Scientist: This site mixes an exposed strand edge lined with charges, a patch of small helical side chains, and loops bearing acidic and aromatic residues. How does one small binder suit all that chemistry? The target is an actinomycete protein with an oxidoreductase FAD/NAD(P)-binding domain.

The target sequence is: MADELPSGAEVEVRGPLGNWFVWRSEQTEPVLLVAGGSGFVPLAAMIRAHREAASRSPFHLLYSVRTPDDVWYRDHLADGDSCLDVRIVYTRQAPPGSTRAPGRLTPDDLDASAAGLQPNSPIYVCGPTGFVESAGDLLLDLGRDPATIRTERFG

The starting minibinder is: SIEAIYQRLLAIAREVAGDDTVEPSEFLENDDGSLIIVEKDGNEYLVFADPDGDVFVWEVVRR

Co-folded model of the target and the binder:
């Protein structure tokens, strides 16, 4: 696969701490996006790039927010994109009818969203520092290779 | 106010994009904060303010 030739598009999301989330449209491995609160903002840019490229690579989003009113781009996430699997979890208040009790991310949450990843699947984690540290520790405890985990944090 | 936040984020977006004429392609607000996106020369600049007023900038580069 060409690394810089124009046969595919590349998107870089550059964060305030200098970390880069890089995705290329010709990649086929599944990708996991883990968002804490407003950490979804830069990850949404990756989802937009994935859609713009009409990529068939499976994207999995695990999106942790306090309440349903805090969800960014809710209608956009519900657009029936067959290559985007969305799981939203709530730390303070879940919608009526939810089967998951409100709370911070658990190993079960990450295991469910990581189902179907390959050993080389990239994992992008973005959110407040405590969220990123906790999610990273859970991913390592689940056996994910640290080399595949990219983090961007704030606060 | 919503207008004050909008003008503040737009000013920052224009500064980081290096172009004081760009207009927002998006402006979104909820209880978690406010977001402006501007586009310049194929790049996007995501300017987000949290509820405490702290501002964060991401640059999305397409090649």
């Amino acid at each position: 696969m060409a690394d810089e030739l124009p046969s595919g598009a590349e998107v870089e999301v550059r964060g305030p701490l200098g970390n880069w989330f890089v995705w290329r449209s010709e990649q086929t491995e599944p990708v996991l996006l883990v968002a804490g609160g407003s950490g979804f903002v830069p990850l949404a840019a990756m989802i937009r790039a994935h859609r713009e490229a009409a990529s068939r690579s499976p994207f999995h989003l695990l999106y942790s927010v306090r309440t349903p009113d805090d969800v960014w781009y809710r209608d956009h996430l519900a657009d029936g994109d067959s290559c985007l699997d969305v799981r939203i979890v709530y730390t303070r208040q879940a919608p009526p009818g939810s089967t998951r009790a409100p709370g911070r991310l658990t190993p079960d949450d990450l295991d469910a969203s990581a189902a179907g990843l390959q050993p080389n699947s990239p994992i992008y984690v973005c959110g407040p520092t405590g969220f990123v540290e906790s999610a990273g520790d859970l991913l390592l405890d689940l056996g994910r290779d640290p080399a595949t985990i990219r983090t961007e944090r704030f606060g | 106010s919503i207008e004050a936040i909008y003008q503040r984020l737009l000013a920052i977006a224009r500064e980081v994009a290096g172009d004081d004429t760009v207009e927002p392609s998006e402006f979104l607000e909820n209880d978690d904060g406010s977001l402006i996106i501007v586009e310049k020369d194929g790049n996007e600049y995501l300017v987000f303010a949290d509820p405490d007023g702290d501002v964060f900038v991401w640059e999305v580069v397409r090649r």

Colleague: Every structure and outcome here is computed, and none is measured. In the starting model, the binder's fourth strand pairs with the target's strand from Glu10 to Arg14, while the rest of its sheet reaches across the helix to Trp72 and Tyr73 of the target. Each step edits the best design so far and is judged against it.

Scientist: Would the binder bind better or worse after Ser34Val?

Colleague: Neither, it is predicted to be similar. This second-strand position only grazes target Trp72, as serine or as valine, so the extra hydrophobic surface seems to find little to cover. Ser34 stays.

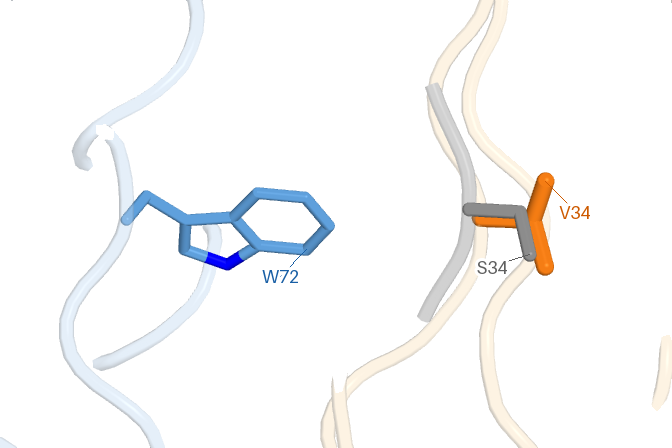
Ser34Val beside target Trp72, with the old side chain gray, the new one orange and target residues blue. Throughout, dashed lines are the polar contacts of just the one model drawn; the description keeps to bonds found in a majority of the models.

Scientist: Could Val60Tyr weaken the interaction with the target?

Colleague: Yes, the prediction is that it does. Val60, on the fourth strand, nestles against target Val13 and Ala45. With tyrosine the binder has no reliable placement, so I can only infer that the ring is too big for the space. Val60 stays.

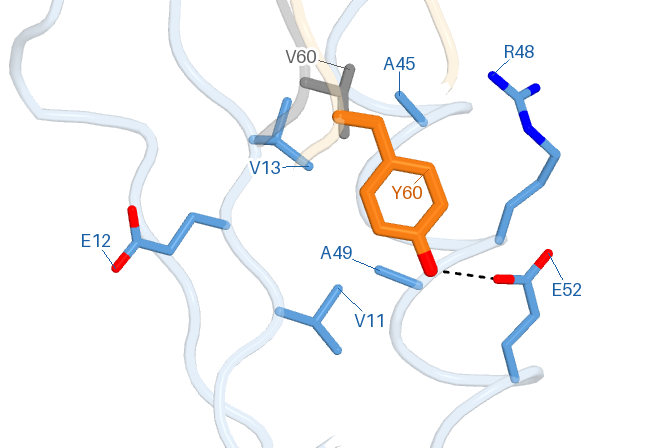
Val60Tyr with target Val13, Ala45 and their neighbors.

Scientist: Should I expect Asp31Glu to boost binding?

Colleague: No, expect no change. Asp31 sits in a binder loop, close to the like charges of target Asp69 and Asp70. Glutamate is clear of Asp69 but still near Asp70, so the repulsion probably persists. Binder Phe56 also picks up target Pro16, but the edit is not kept.

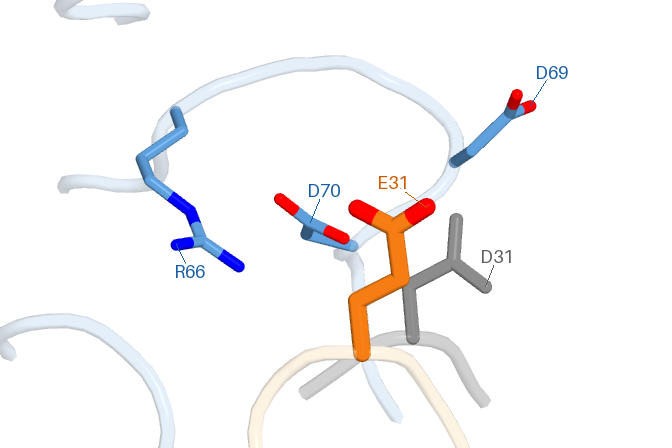
Asp31Glu near target Arg66, Asp69 and Asp70.

Scientist: Is binding better or worse after Glu26Phe?

Colleague: Worse, according to the prediction. Glu26, on the first strand, lies against target Tyr73 and hydrogen bonds to it. Phenylalanine could in principle stack with a tyrosine, but it cannot replace that bond, and the modelled complex becomes uncertain. Glu26 stays.

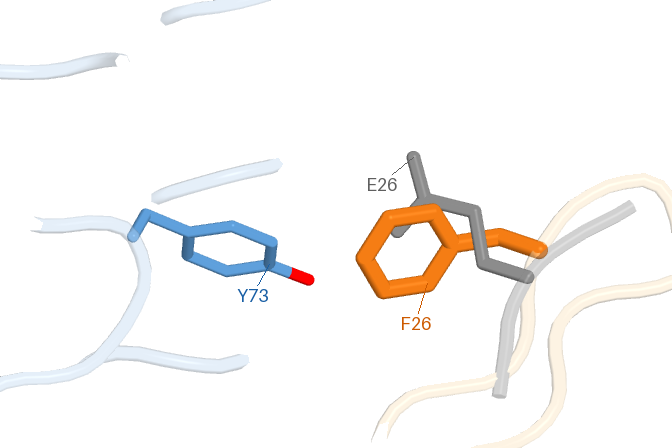
Glu26Phe beside target Tyr73.

Scientist: Could Phe48Met/Phe56Ile weaken the interaction?

Colleague: Unlikely; it is predicted to stay similar. On the third strand, methionine keeps Phe48's contact with target Ser38 and trades Trp72 for Val41. On the fourth, isoleucine keeps Phe56's contact with target Phe154 and adds Pro16. Meanwhile, binder Glu59 and Val61 stop packing against target Arg14. Gains and losses may cancel, and neither edit is kept.

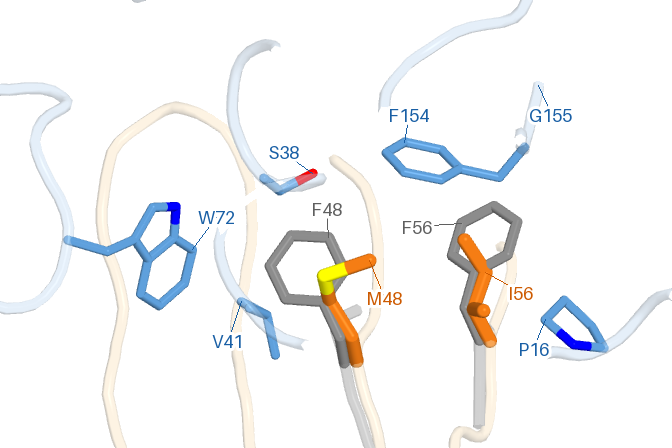
Phe48Met/Phe56Ile with target Pro16, Ser38, Val41, Trp72 and Phe154.

Scientist: Should I expect a boost from Glu44Val/Arg63Gln?

Colleague: No, expect a decline. Glu44, on the third strand, forms a salt bridge with target Arg48, whereas valine makes no lasting contact. At the end of the fourth strand, glutamine keeps Arg63's backbone pairing with target Glu10 and avoids the repulsion from Arg14, but loses the salt bridges to Glu10 and Glu12. Binder Leu46 gains target Ala45. The lost charge pairs are the likely cost, though I cannot divide it between the edits. Both are dropped.

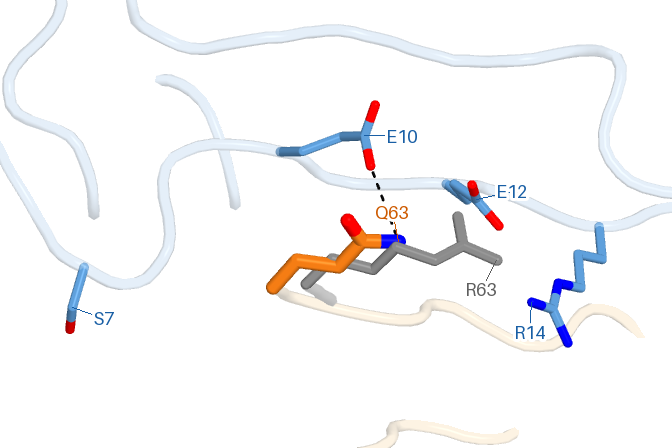
Arg63Gln, one edit of the pair, near target Glu10, Glu12 and Arg14.

Scientist: Would the binder do better or worse with Leu46His/Arg63Ala?

Colleague: Worse, by the prediction. Leu46, on the third strand, rests against target Val41, and histidine puts a polar ring into that hydrophobic contact. Alanine cannot make Arg63's salt bridges. With no dependable model of the complex, either edit or both could be responsible, and neither is kept.

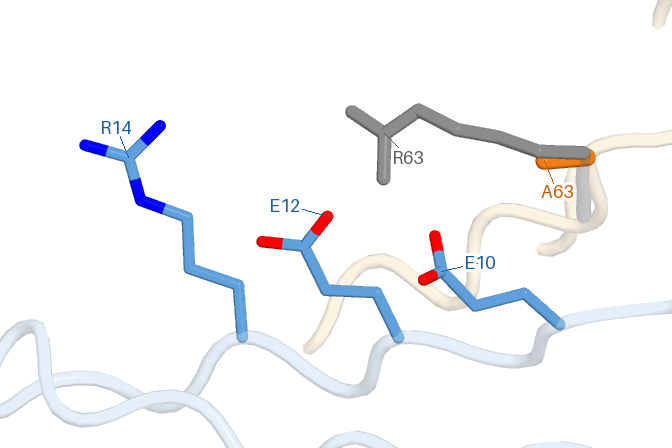
Arg63Ala, one edit of the pair, near target Glu10, Glu12 and Arg14.

Scientist: Could Val61Thr weaken the interaction?

Colleague: Unlikely; the computed binding stays similar. Threonine preserves this fourth-strand residue's backbone bond to target Glu12. Packing against target Arg14 is lost both here and at binder Glu59, while binder Arg63 is no longer close to that like charge. The backbone pairing may matter more here than the side chain. Val61 stays.

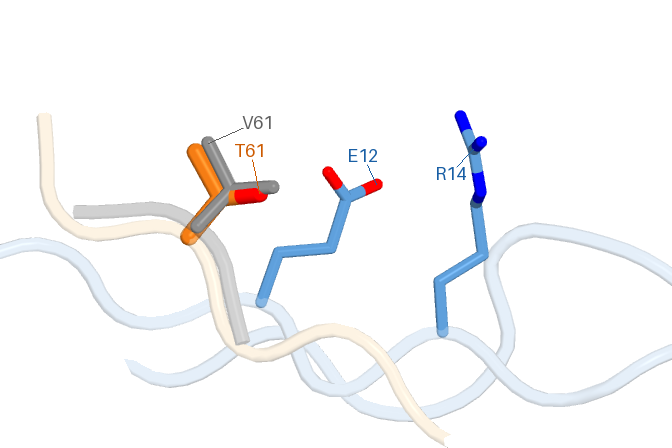
Val61Thr beside target Glu12 and Arg14.

Scientist: Should I expect Val60His to boost binding?

Colleague: No, expect a decline. As with tyrosine, the binder finds no convincing position. Both rings are larger and more polar than valine, which suggests that the space by target Val13 and Ala45 suits a compact hydrophobic side chain. Val60 stays.

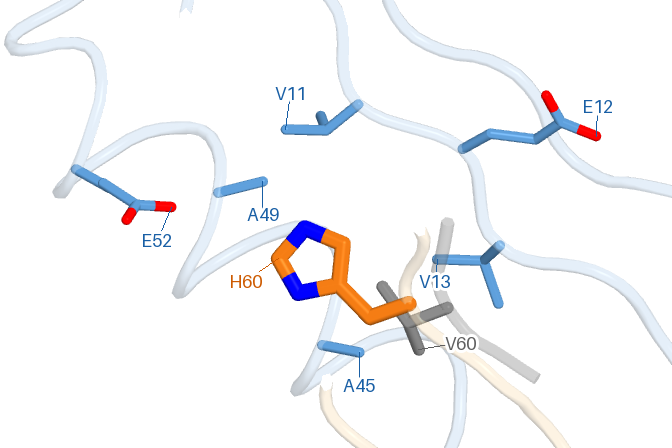
Val60His with target Val13, Ala45 and their neighbors.

Scientist: Is binding better or worse after Glu44Leu?

Colleague: Worse, in the prediction. Leucine has no charge to pair with target Arg48, and the binder's placement becomes doubtful. This time position 44 changes alone, which supports the idea that losing its salt bridge also hurt the valine variant. Glu44 stays.

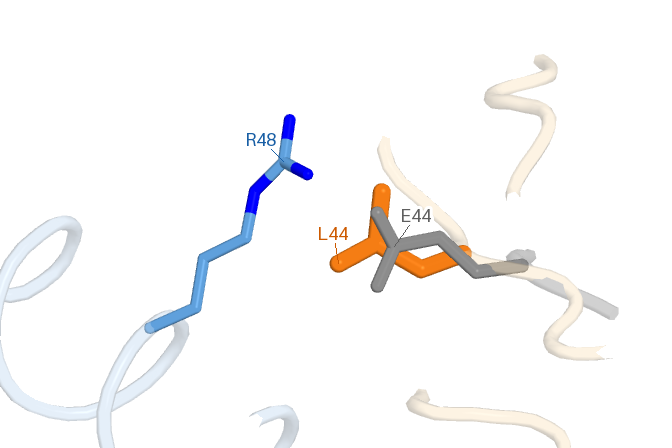
Glu44Leu beside target Arg48.

Scientist: Could Leu46Ala weaken the interaction?

Colleague: Yes, it is predicted to. Alanine is probably too short to reach target Val41 as leucine does, though the model is too uncertain to show it. Together with the histidine variant, this suggests a need for both reach and hydrophobic character. Leu46 stays.

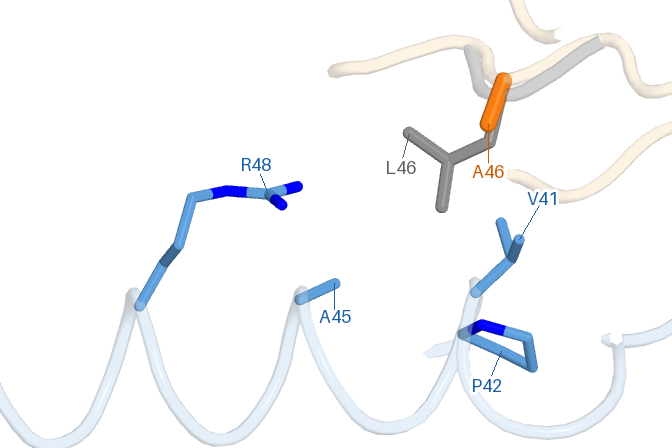
Leu46Ala laid onto the earlier design's pose, with target Val41, Pro42, Ala45 and Arg48.

Scientist: Should I expect Arg62Tyr to boost binding?

Colleague: No, expect no change. Arg62, on the fourth strand, forms a salt bridge with target Glu52. Tyrosine gives that up and leans against target Leu5 and Val11, apparently an even trade of charge pairing for hydrophobic contact. Arg62 stays.

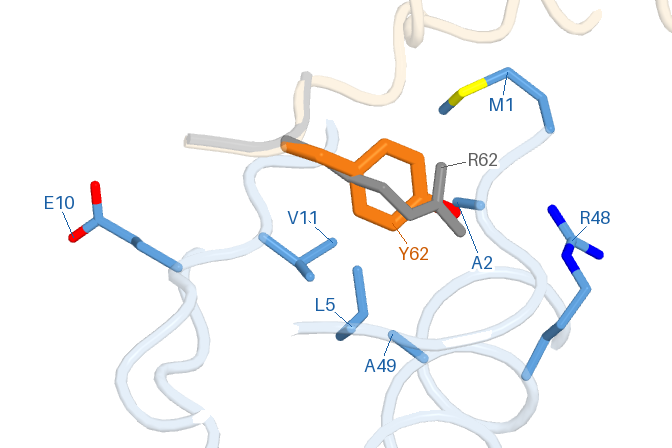
Arg62Tyr with target Leu5, Val11 and nearby residues.

Scientist: Would the binder bind better or worse after Phe56Arg?

Colleague: Better, the prediction says. Arginine keeps the contact with target Phe154, and binder Arg62 now touches target Leu5. A positive side chain can interact favorably with an aromatic ring, which neither phenylalanine nor isoleucine offers here, but the contacts do not establish that as the cause. This becomes the best design so far.

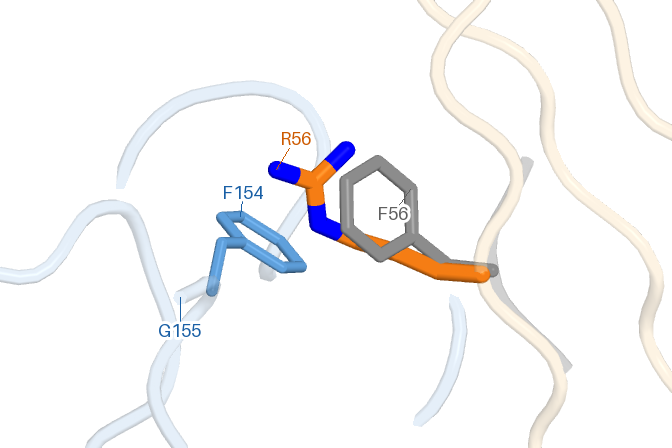
Phe56Arg beside target Phe154 and Gly155.

Scientist: Could Glu26Arg weaken the interaction?

Colleague: Yes, the predicted loss is large, and no trustworthy arrangement of the complex emerges. Arginine reverses the charge and replaces a hydrogen bond acceptor with a donor. Like phenylalanine, it cannot accept a bond from the hydroxyl of target Tyr73, which may be what this position needs. Glu26 stays.

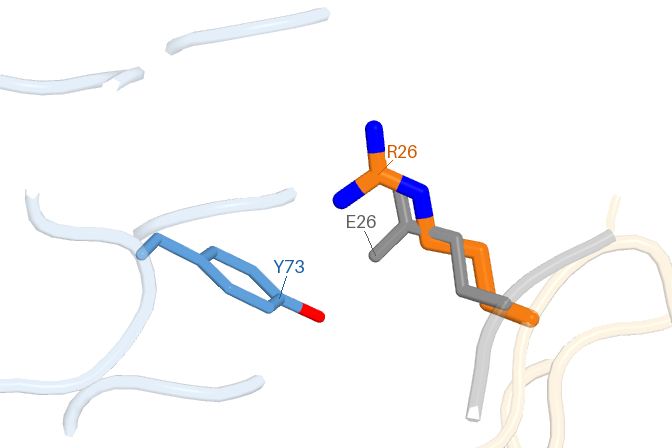
Glu26Arg beside target Tyr73.

Scientist: Should I expect Asn30Arg to boost binding?

Colleague: No, expect no change. Asn30, on the first strand, hydrogen bonds to the backbone of target Asp70 and touches Asp70 and Trp72. Arginine still touches Trp72 and bonds to the backbone of Asp69, Asp70 and Val71. Nearby, binder Asp31 escapes the charge of target Asp70, and binder Asp32 trades a salt bridge with target Arg66 for a hydrogen bond to Trp72. Binder Trp58 loses target Pro16. The rearrangement seems to balance out, so Asn30 stays.

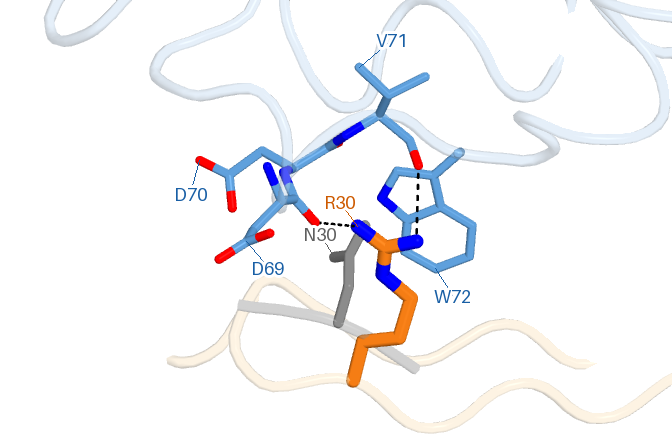
Asn30Arg with target Asp69, Asp70, Val71 and Trp72.

Scientist: Is binding better or worse after Glu39Tyr?

Colleague: Far worse, as predicted binding goes. Glu39, on the second strand, sits near the like charge of target Asp3, so removing its charge might seem helpful. Yet with tyrosine the binder has no credible docked position. The contacts do not explain why. Glu39 stays.

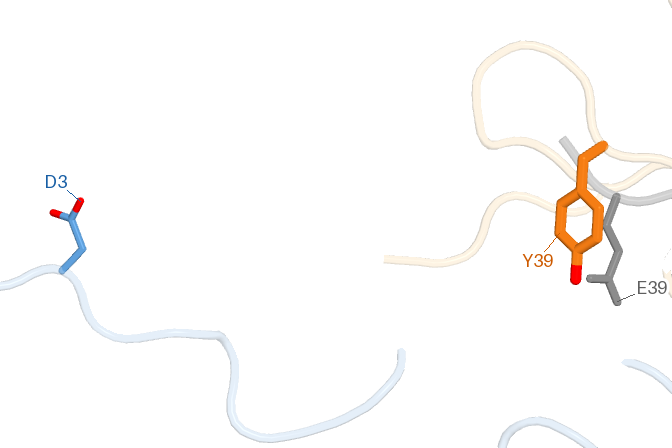
Glu39Tyr near target Asp3.

Scientist: Could Phe48Leu weaken the interaction?

Colleague: Unlikely; it is predicted to strengthen it. Leucine touches target Ser38 and Trp72, just as phenylalanine does, so the contacts give no clear reason. A smaller branched side chain may simply fit more comfortably. The earlier methionine lost Trp72, though it came with another edit. Leu48 joins Arg56 in the best design so far.

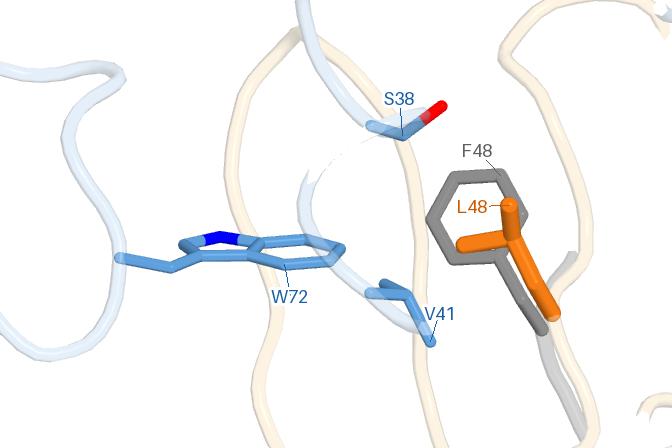
Phe48Leu with target Ser38, Val41 and Trp72.

Scientist: Should I expect Asp31Pro/Trp58His to boost binding?

Colleague: Yes, a large boost is predicted. Proline gives up Asp31's backbone hydrogen bond to target Arg66, but removes the repulsion from Asp70 and rests against Asp69 and Asp70. Unlike the earlier glutamate, it is uncharged, and it may also stiffen the loop.

On the fourth strand, Trp58 touches target Val13, Gly15, Pro16, Val41, Pro42 and Phe154, while histidine keeps only Pro42. Yet binder Leu48 now reaches target Val41, and binder Arg56 hydrogen bonds to the side chain and backbone of target Ser38. Binder Glu26 stops packing against target Tyr73 but keeps its hydrogen bond. The smaller ring may let its neighbors settle in, though neither edit can be credited alone. Both are kept.

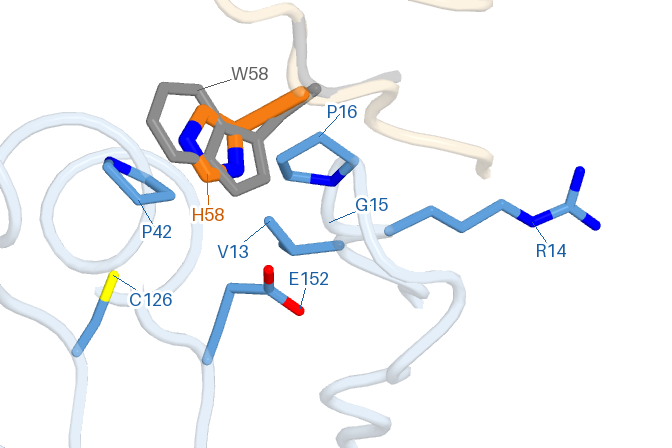
Trp58His, one edit of the pair, with target Val13, Gly15, Pro16, Pro42 and nearby residues.

Scientist: Which design is best overall?

Colleague: The one carrying Asp31Pro/Phe48Leu/Phe56Arg/Trp58His. It is predicted to bind far better than the start, and its interface is modelled with confidence.

Its sequence is: SIEAIYQRLLAIAREVAGDDTVEPSEFLENPDGSLIIVEKDGNEYLVLADPDGDVRVHEVVRR

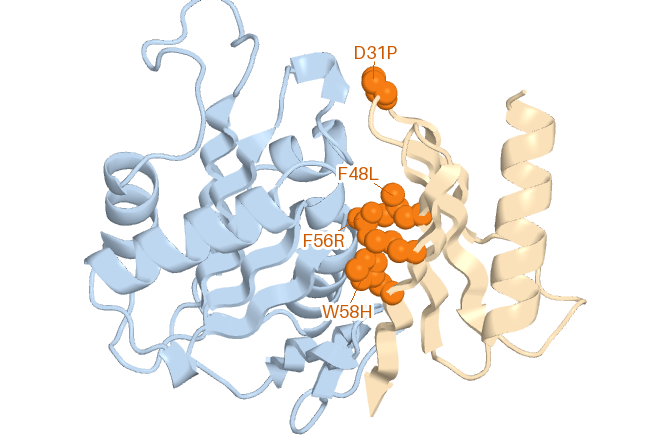
The whole final complex, with the target pale blue, the binder pale orange and side chains that differ from the start as orange spheres.

Scientist: What does this target want from a binder?

Colleague: The predictions favor a strand that pairs through binder Glu59, Val61 and Arg63 with the backbone of target Arg14, Glu12 and Glu10. Beside it, they favor aliphatic side chains of the right size: Val60 against target Val13 and Ala45, Leu46 against Val41, and Leu48 against Val41 and Trp72.

Around that core, they favor acidic Glu26 for target Tyr73 and Glu44 for target Arg48. Arg63 is probably worth keeping for target Glu10 and Glu12, though it never changes alone. Arginine is favored at binder position 56, by target Phe154 and Ser38, as is the combination of Pro31 at the target's acidic loop and His58 at target Pro42.

Binder positions 30, 34, 61 and 62 tolerate the replacements tried. The predictions argue against rings at 60, shortening Leu46, removing the acid at 26 or 44, and tyrosine at 39. They also warn against choosing a side chain just because it touches more of the target.